The target is a carboxypeptidase regulatory-like domain-containing protein from Rubinisphaera, possibly a single domain of it: MLWNVRGLCAVMALLWAIPGCGGGDNGPQTYQVSGLVTYAGKPVSSGRIAFLPPADAGGPSYLFELNEGRYTGEVSAGQKRVEIYGTFETGEMESDDTGEKQIPVLETLPDKYNQSSELEVTISEGNNEDVNFELE

The starting binder is a 115-residue nanobody: QVQLQESGGGLVQAGGSLRLSCAASGSTTGDNEYTWYRQAPGKQREWVATMFGKYRIIYASSVEGRFTLSRDNAKNTVYLQMNSLKPEDTAVYYCNLLWRGIFYWGQGTQVTVSS

A model of the two together, with the target as the first chain:
Amino acid sequence: MLWNVRGLCAVMALLWAIPGCGGGDNGPQTYQVSGLVTYAGKPVSSGRIAFLPPADAGGPSYLFELNEGRYTGEVSAGQKRVEIYGTFETGEMESDDTGEKQIPVLETLPDKYNQSSELEVTISEGNNEDVNFELE
Amino acid sequence: QVQLQESGGGLVQAGGSLRLSCAASGSTTGDNEYTWYRQAPGKQREWVATMFGKYRIIYASSVEGRFTLSRDNAKNTVYLQMNSLKPEDTAVYYCNLLWRGIFYWGQGTQVTVSS
């Protein structure tokens, strides 16, 4: 039956990578992480969230897109520094370049959530749902 | 209207180097964010590296130490220097820009690394 039994979700040898049945050889095990990012109560509609190793520690970094504030991806377990980049709607409207439409005024998130971020989270082994960031 | 054009792809032997360019046309003043993604046939798009603003750069672990992101603001161009290339780096490489809340994508440049 199989080439040596590693069928669909069977145990894998090092040289036998199959989807969903093992981590890569070049990194720690990762786990599912998902959540919502809001700023002033509204989703950060376009942006990115980065999970970084702790200061003075090595390790991989992870980056995910924010889609209506939501993100999902895989991150290794342990403490992470978090940086969040993106824009939010101010609540004001402005004319577009043509003058034909009103569009929302956008501003970038404050530096205290990215370059100067003190955001942290601990990623557990297993699924990490509702890892949310309510920014003010 | 912003358009991105990737270039610099090609065929190279394992251990070799390539430099990809992403040139932006149009105005991109203010905060911006350039990201390289890659996609191999039959695989999902994979994040490679991101430059936030002028100097903040992060890399995927699969490329860290081998790839270097840089920019030349006078040319409105971002570069991805790819060293010590491996066959698993074979992919179409896409440049992505986030500017003023909008994502812009290039059409991609093929990189093929032969063993």

Residues are numbered sequentially along each chain, not by an antibody scheme. All structures and binding effects described here are computed; none is measured.

The site lies mainly on the target's strands, where charged R48, E65, R81 and E83 sit alongside hydrophobic L63 and Y85. Binder E33, Y37 and N96 make polar contacts with target R48, while binder W47, F52 and I58 pack against target L63. Each round edits the reference, the best design so far, and is compared with it.

In round 1, incorporating E33D and N96G is predicted to reduce affinity. In the reference, binder E33 in CDR1 forms a salt bridge with target R48, and binder N96 in CDR3 hydrogen-bonds to the same arginine. The variant cannot be placed reliably on the target. One edit shortens a partner of the arginine and the other removes one, but this round cannot separate their effects. Neither is kept.

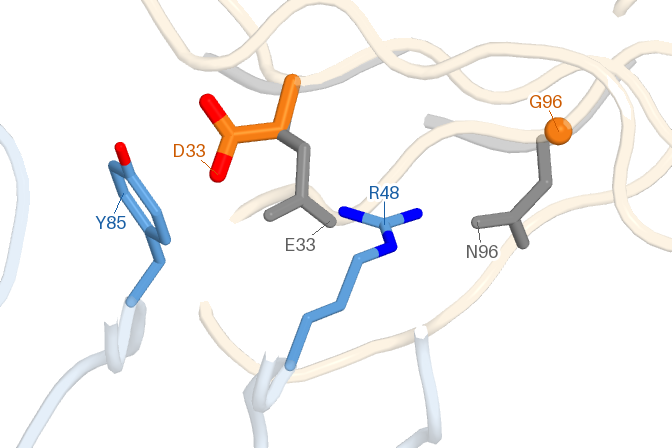
Binder edits E33D and N96G near target R48 and Y85, with old side chains in gray, new ones in orange and target residues in blue. Dashes in these pictures mark polar contacts in a single prediction; the discussion ignores those that don't recur across predictions.

In round 2, adding D31N and F52S should make binding little different. Binder position 31 in CDR1 rests against target T108 with either side chain. In CDR2, F52 packs on target L63 and Y85, whereas the smaller serine reaches only Y85. Binder T35 gains a hydrogen bond to target R48 and binder R56 settles against target Y85, which may offset the lost packing. The reference stands.

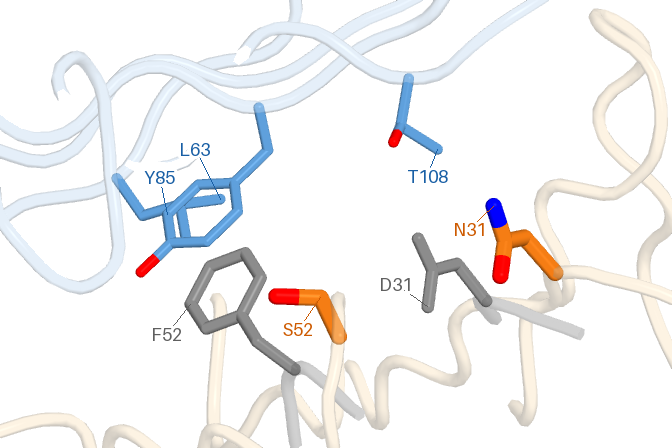
Binder edits F52S and D31N with target L63, Y85 and T108.

In round 3, under G101A, the predicted affinity hardly moves. This CDR3 position hydrogen-bonds to target S46 through its backbone, so the bond survives the added methyl group. Binder L98 and F103 gain packing on target S46 and E65, respectively, while binder R45 loses its salt bridge to E65. The edit is not adopted.

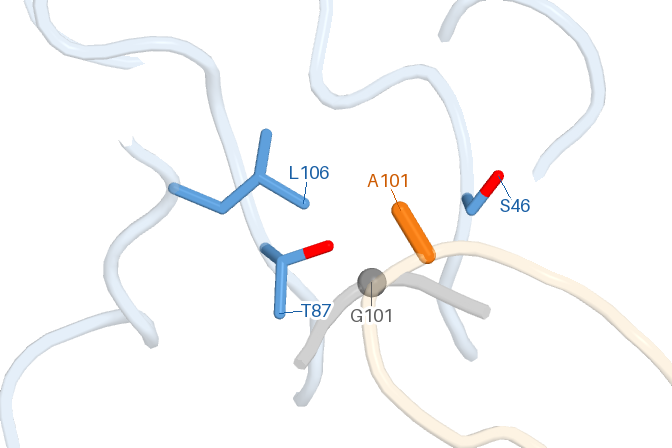
Binder edit G101A with target S46, T87 and L106.

In round 4, incorporating R56M is expected to reduce affinity. Binder R56 in CDR2 forms a salt bridge with target E83, although it also lies near the like charge of target R81. With methionine, no dependable binding arrangement emerges. Leaving E83 without a polar partner probably costs more than relieving the repulsion gains, and the arginine stays.

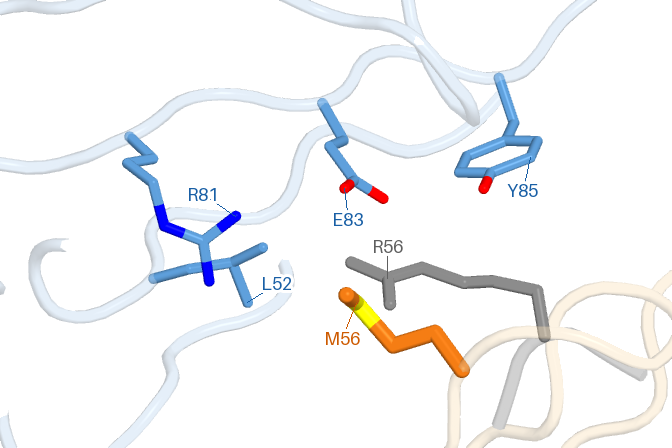
Binder edit R56M with target L52, R81, E83 and Y85.

In round 5, adding D31T and T35I should make binding weaker in the model. Both positions are in CDR1, where D31 packs on target T108 and T35 grazes target R48. The variant's position on the target is uncertain. Isoleucine puts a larger, nonpolar group beside the arginine, a plausible penalty, but D31T may also contribute. Both are discarded.

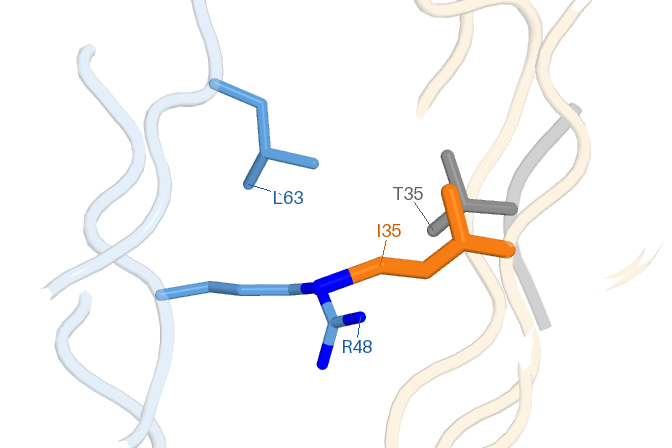
Binder edit T35I with target R48 and L63.

In round 6, under R56N, the computed affinity holds roughly steady. Asparagine replaces the salt bridge to target E83 with a hydrogen bond and removes the positive charge near target R81. Elsewhere, binder D31 approaches the like charge of target D111. Compared with methionine, this suggests that position 56 needs a polar group for E83 more than it needs a charge. The reference is unchanged.

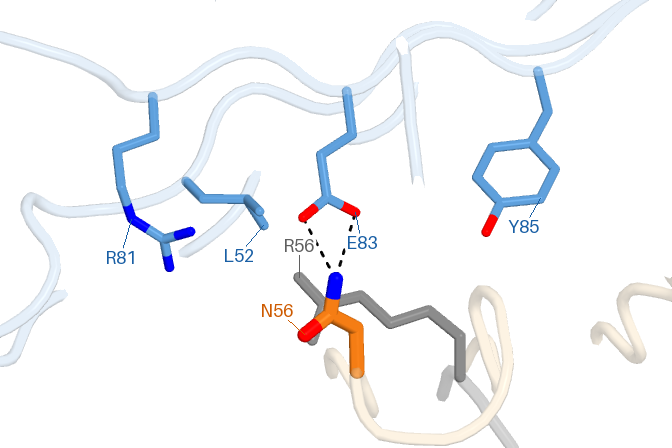
Binder edit R56N with target L52, R81, E83 and Y85.

In round 7, incorporating D31N alone is predicted to leave affinity about the same. Asparagine packs on target T108 as aspartate does, so the charge appears dispensable. The binder shifts, and target R48 trades its hydrogen bond with binder Y37 for one with binder T35, while binder L98 gains packing on target S46. The edit is not kept.

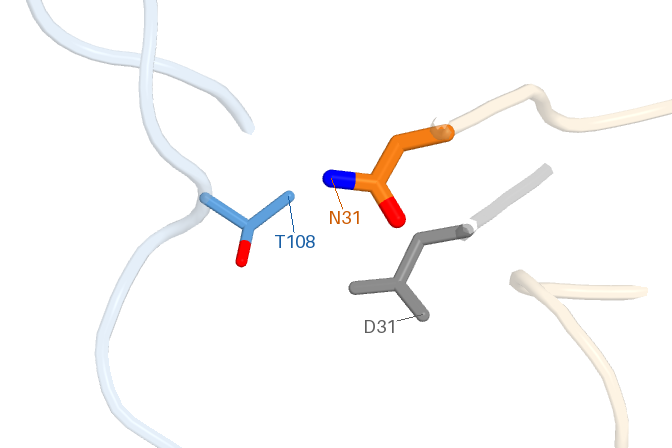
Binder edit D31N with target T108.

In round 8, adding F52Y and R56G is expected to make binding weaker. These CDR2 edits add a hydroxyl to the ring that packs on target L63 and Y85 and remove the side chain that pairs with target E83. No reliable complex results. Losing the polar partner fits the earlier results at position 56, though the tyrosine's share is unknown. Both edits are dropped.

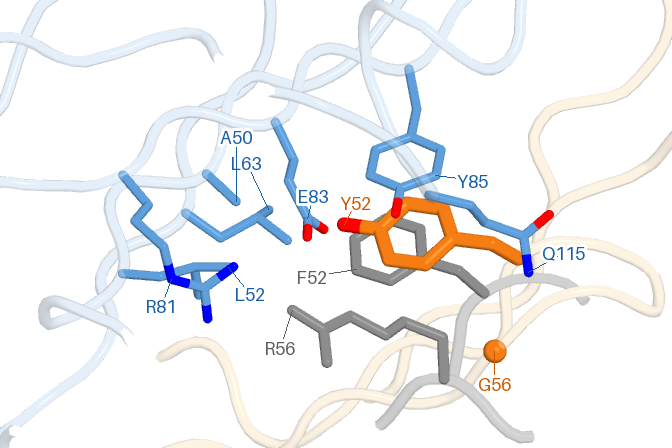
Binder edits F52Y and R56G with target A50, L52, L63, R81, E83, Y85 and Q115.

In round 9, under L98G and G101F, the predicted affinity moves downward. In the reference CDR3, L98 lightly contacts target S46, G47 and R48, and the backbone of G101 bonds to S46. The variant has no well-defined placement. A bulky ring may crowd that backbone bond, or glycine at 98 may loosen the loop. Neither edit is retained.

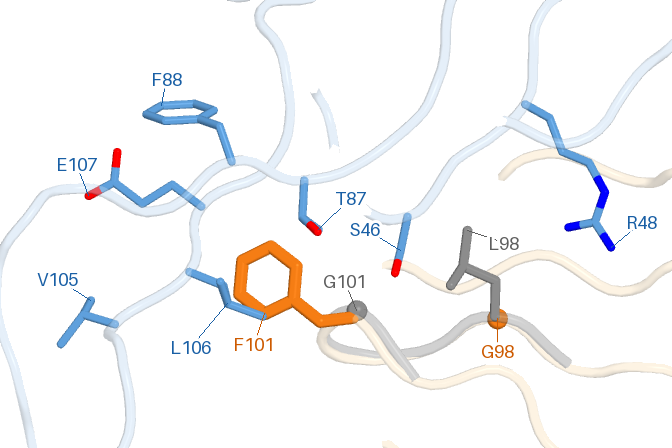
Binder edits G101F and L98G, laid onto the reference pose, with target S46, R48, T87, F88, V105, L106 and E107.

In round 10, incorporating Y59P is not expected to alter affinity appreciably. Either residue at this CDR2 position only brushes target S61. Target R48 again exchanges binder Y37 for T35 as a hydrogen-bond partner. Binder L98 gains packing on target S46 and G47, while binder F103 leaves S46. These changes seem to balance, and the reference stands.

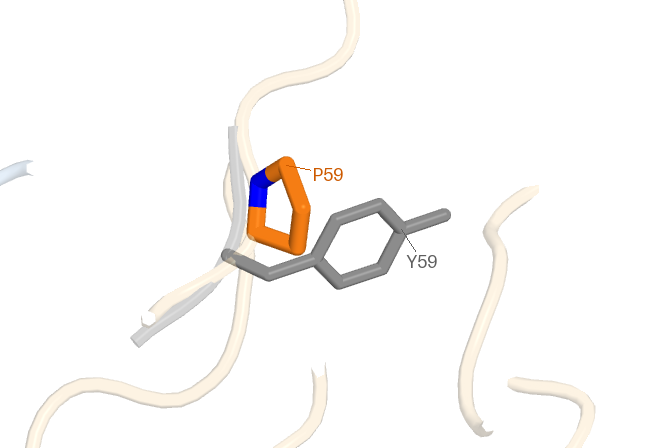
Binder edit Y59P, with no target residue close enough to be drawn.

In round 11, adding R100K should make modelled binding much the same. The edit preserves the positive charge in CDR3, and both side chains make only glancing contact with target L106. Binder L98 gains packing on target G47 without evident benefit. The arginine is retained.

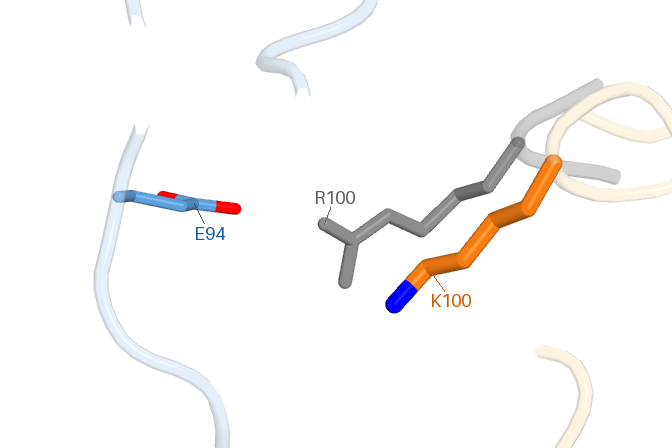
Binder edit R100K with target E94.

In round 12, under T50K, the predicted affinity moves sharply downward. Binder T50 in CDR2 makes only light contact with target L63, yet the lysine variant cannot be positioned with confidence. A long, positive side chain probably fits poorly against this leucine and near target R48. A lightly contacting position evidently need not have room to spare. The edit is rejected.

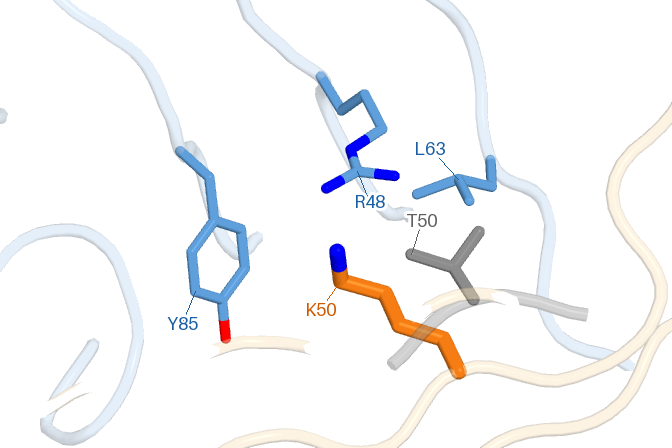
Binder edit T50K with target R48, L63 and Y85.

In round 13, incorporating E33D alone is predicted to boost affinity greatly. Binder E33 packs on target R48 and forms a salt bridge with it, whereas D33 in this model only skims target Y85. The contacts do not explain the gain, although a shorter acid may fit the space better. The result also implicates N96G in the round 1 loss, at least in combination with D33. This variant becomes the reference.

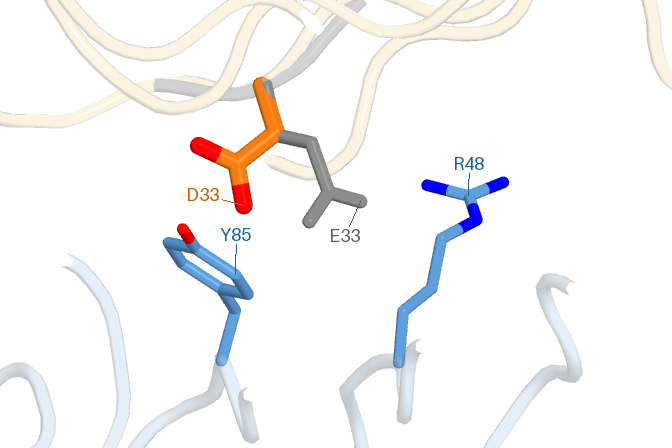
Binder edit E33D with target R48 and Y85.

In round 14, adding G101A and I102K should make predicted binding tighter. In CDR3, A101 preserves the backbone hydrogen bond to target S46, and neither residue at 102 touches the target consistently, so the contacts offer no explanation. G101A alone made little difference on the earlier reference, but I102K is not tested alone, and the gain can be assigned only to the pair. Both are carried forward.

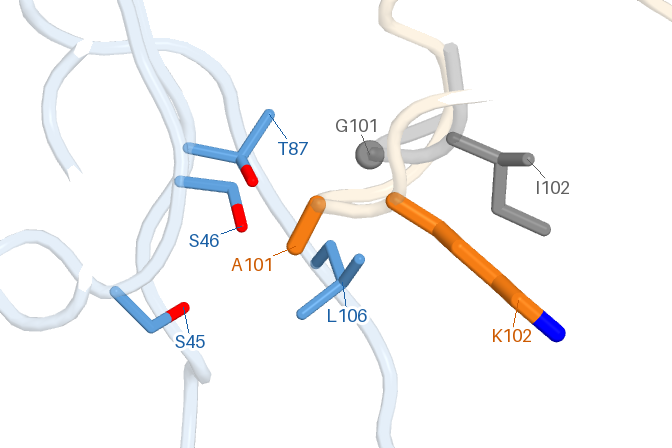
Binder edits G101A and I102K with target S45, S46, T87 and L106.

In round 15, under G53P, the computed affinity moves upward. Binder G53 in CDR2 has no lasting contact, whereas P53 makes a backbone hydrogen bond to target Q115. Neighboring K54 gains a salt bridge with target D111 and packs on Q115. Binder F103 also gains packing on target R48, while binder D31 loses a hydrogen bond to target T108. Proline restricts the backbone and may hold the loop in a shape suited to these contacts. The edit joins the reference.

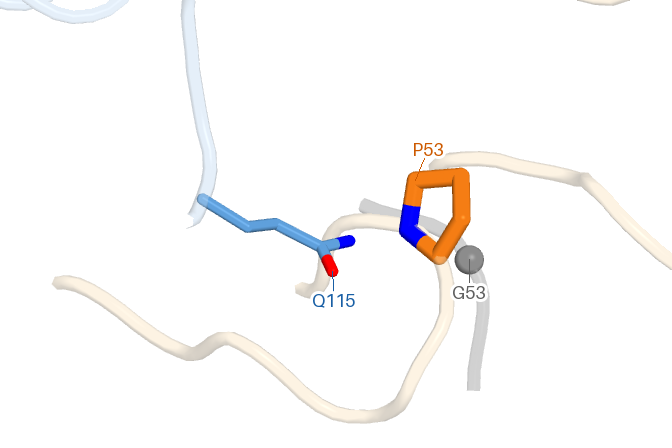
Binder edit G53P with target Q115.

In round 16, incorporating L98Q is expected to reduce affinity. In the current reference, L98 in CDR3 packs on target G47 and R48, while glutamine keeps only a faint contact with R48. A branched, nonpolar side chain appears to cover this stretch of strand better than a polar amide. The leucine stays.

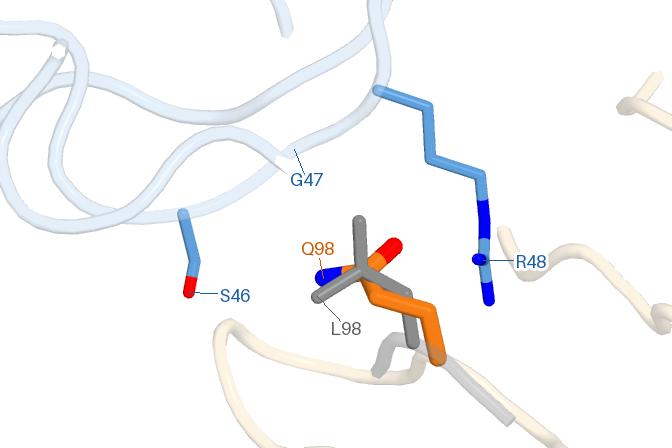
Binder edit L98Q with target S46, G47 and R48.

The best design carries E33D, G53P, G101A and I102K. It has a confidently modelled interface and is predicted to bind far better than the starting nanobody: QVQLQESGGGLVQAGGSLRLSCAASGSTTGDNDYTWYRQAPGKQREWVATMFPKYRIIYASSVEGRFTLSRDNAKNTVYLQMNSLKPEDTAVYYCNLLWRAKFYWGQGTQVTVSS

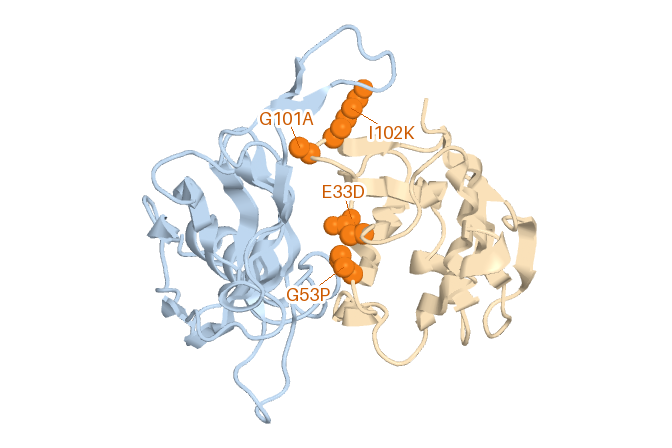
The whole final complex, with the target in pale blue, the binder in pale orange and side chains that differ from the start as orange spheres.

The predictions favor a binder organized around target R48. In the final model, binder D33 does form a salt bridge with it, T35, Y37 and N96 supply hydrogen bonds, and F52, L98 and F103 pack against it. A short acid is preferred at 33, a polar side chain appears useful at 96, and leucine is favored over glutamine at 98. Beside this cluster, binder W47 and F52 cover target L63 and its surroundings, and I58 packs on target L52, although position 52 tolerates serine alongside D31N.

Around this core, the predictions favor proline at binder position 53, with K54 reaching target D111 and Q115, and arginine or asparagine at 56 for target E83. In CDR3, they favor a small residue at 101 whose backbone bonds to target S46, best as A101 paired with K102, while R100 forms a salt bridge with target E94. They argue against lysine at 50, a nonpolar residue at 56 and loss of the side chain at 96. Added bulk at 35 or 101 also warrants caution, though that evidence comes only from paired edits.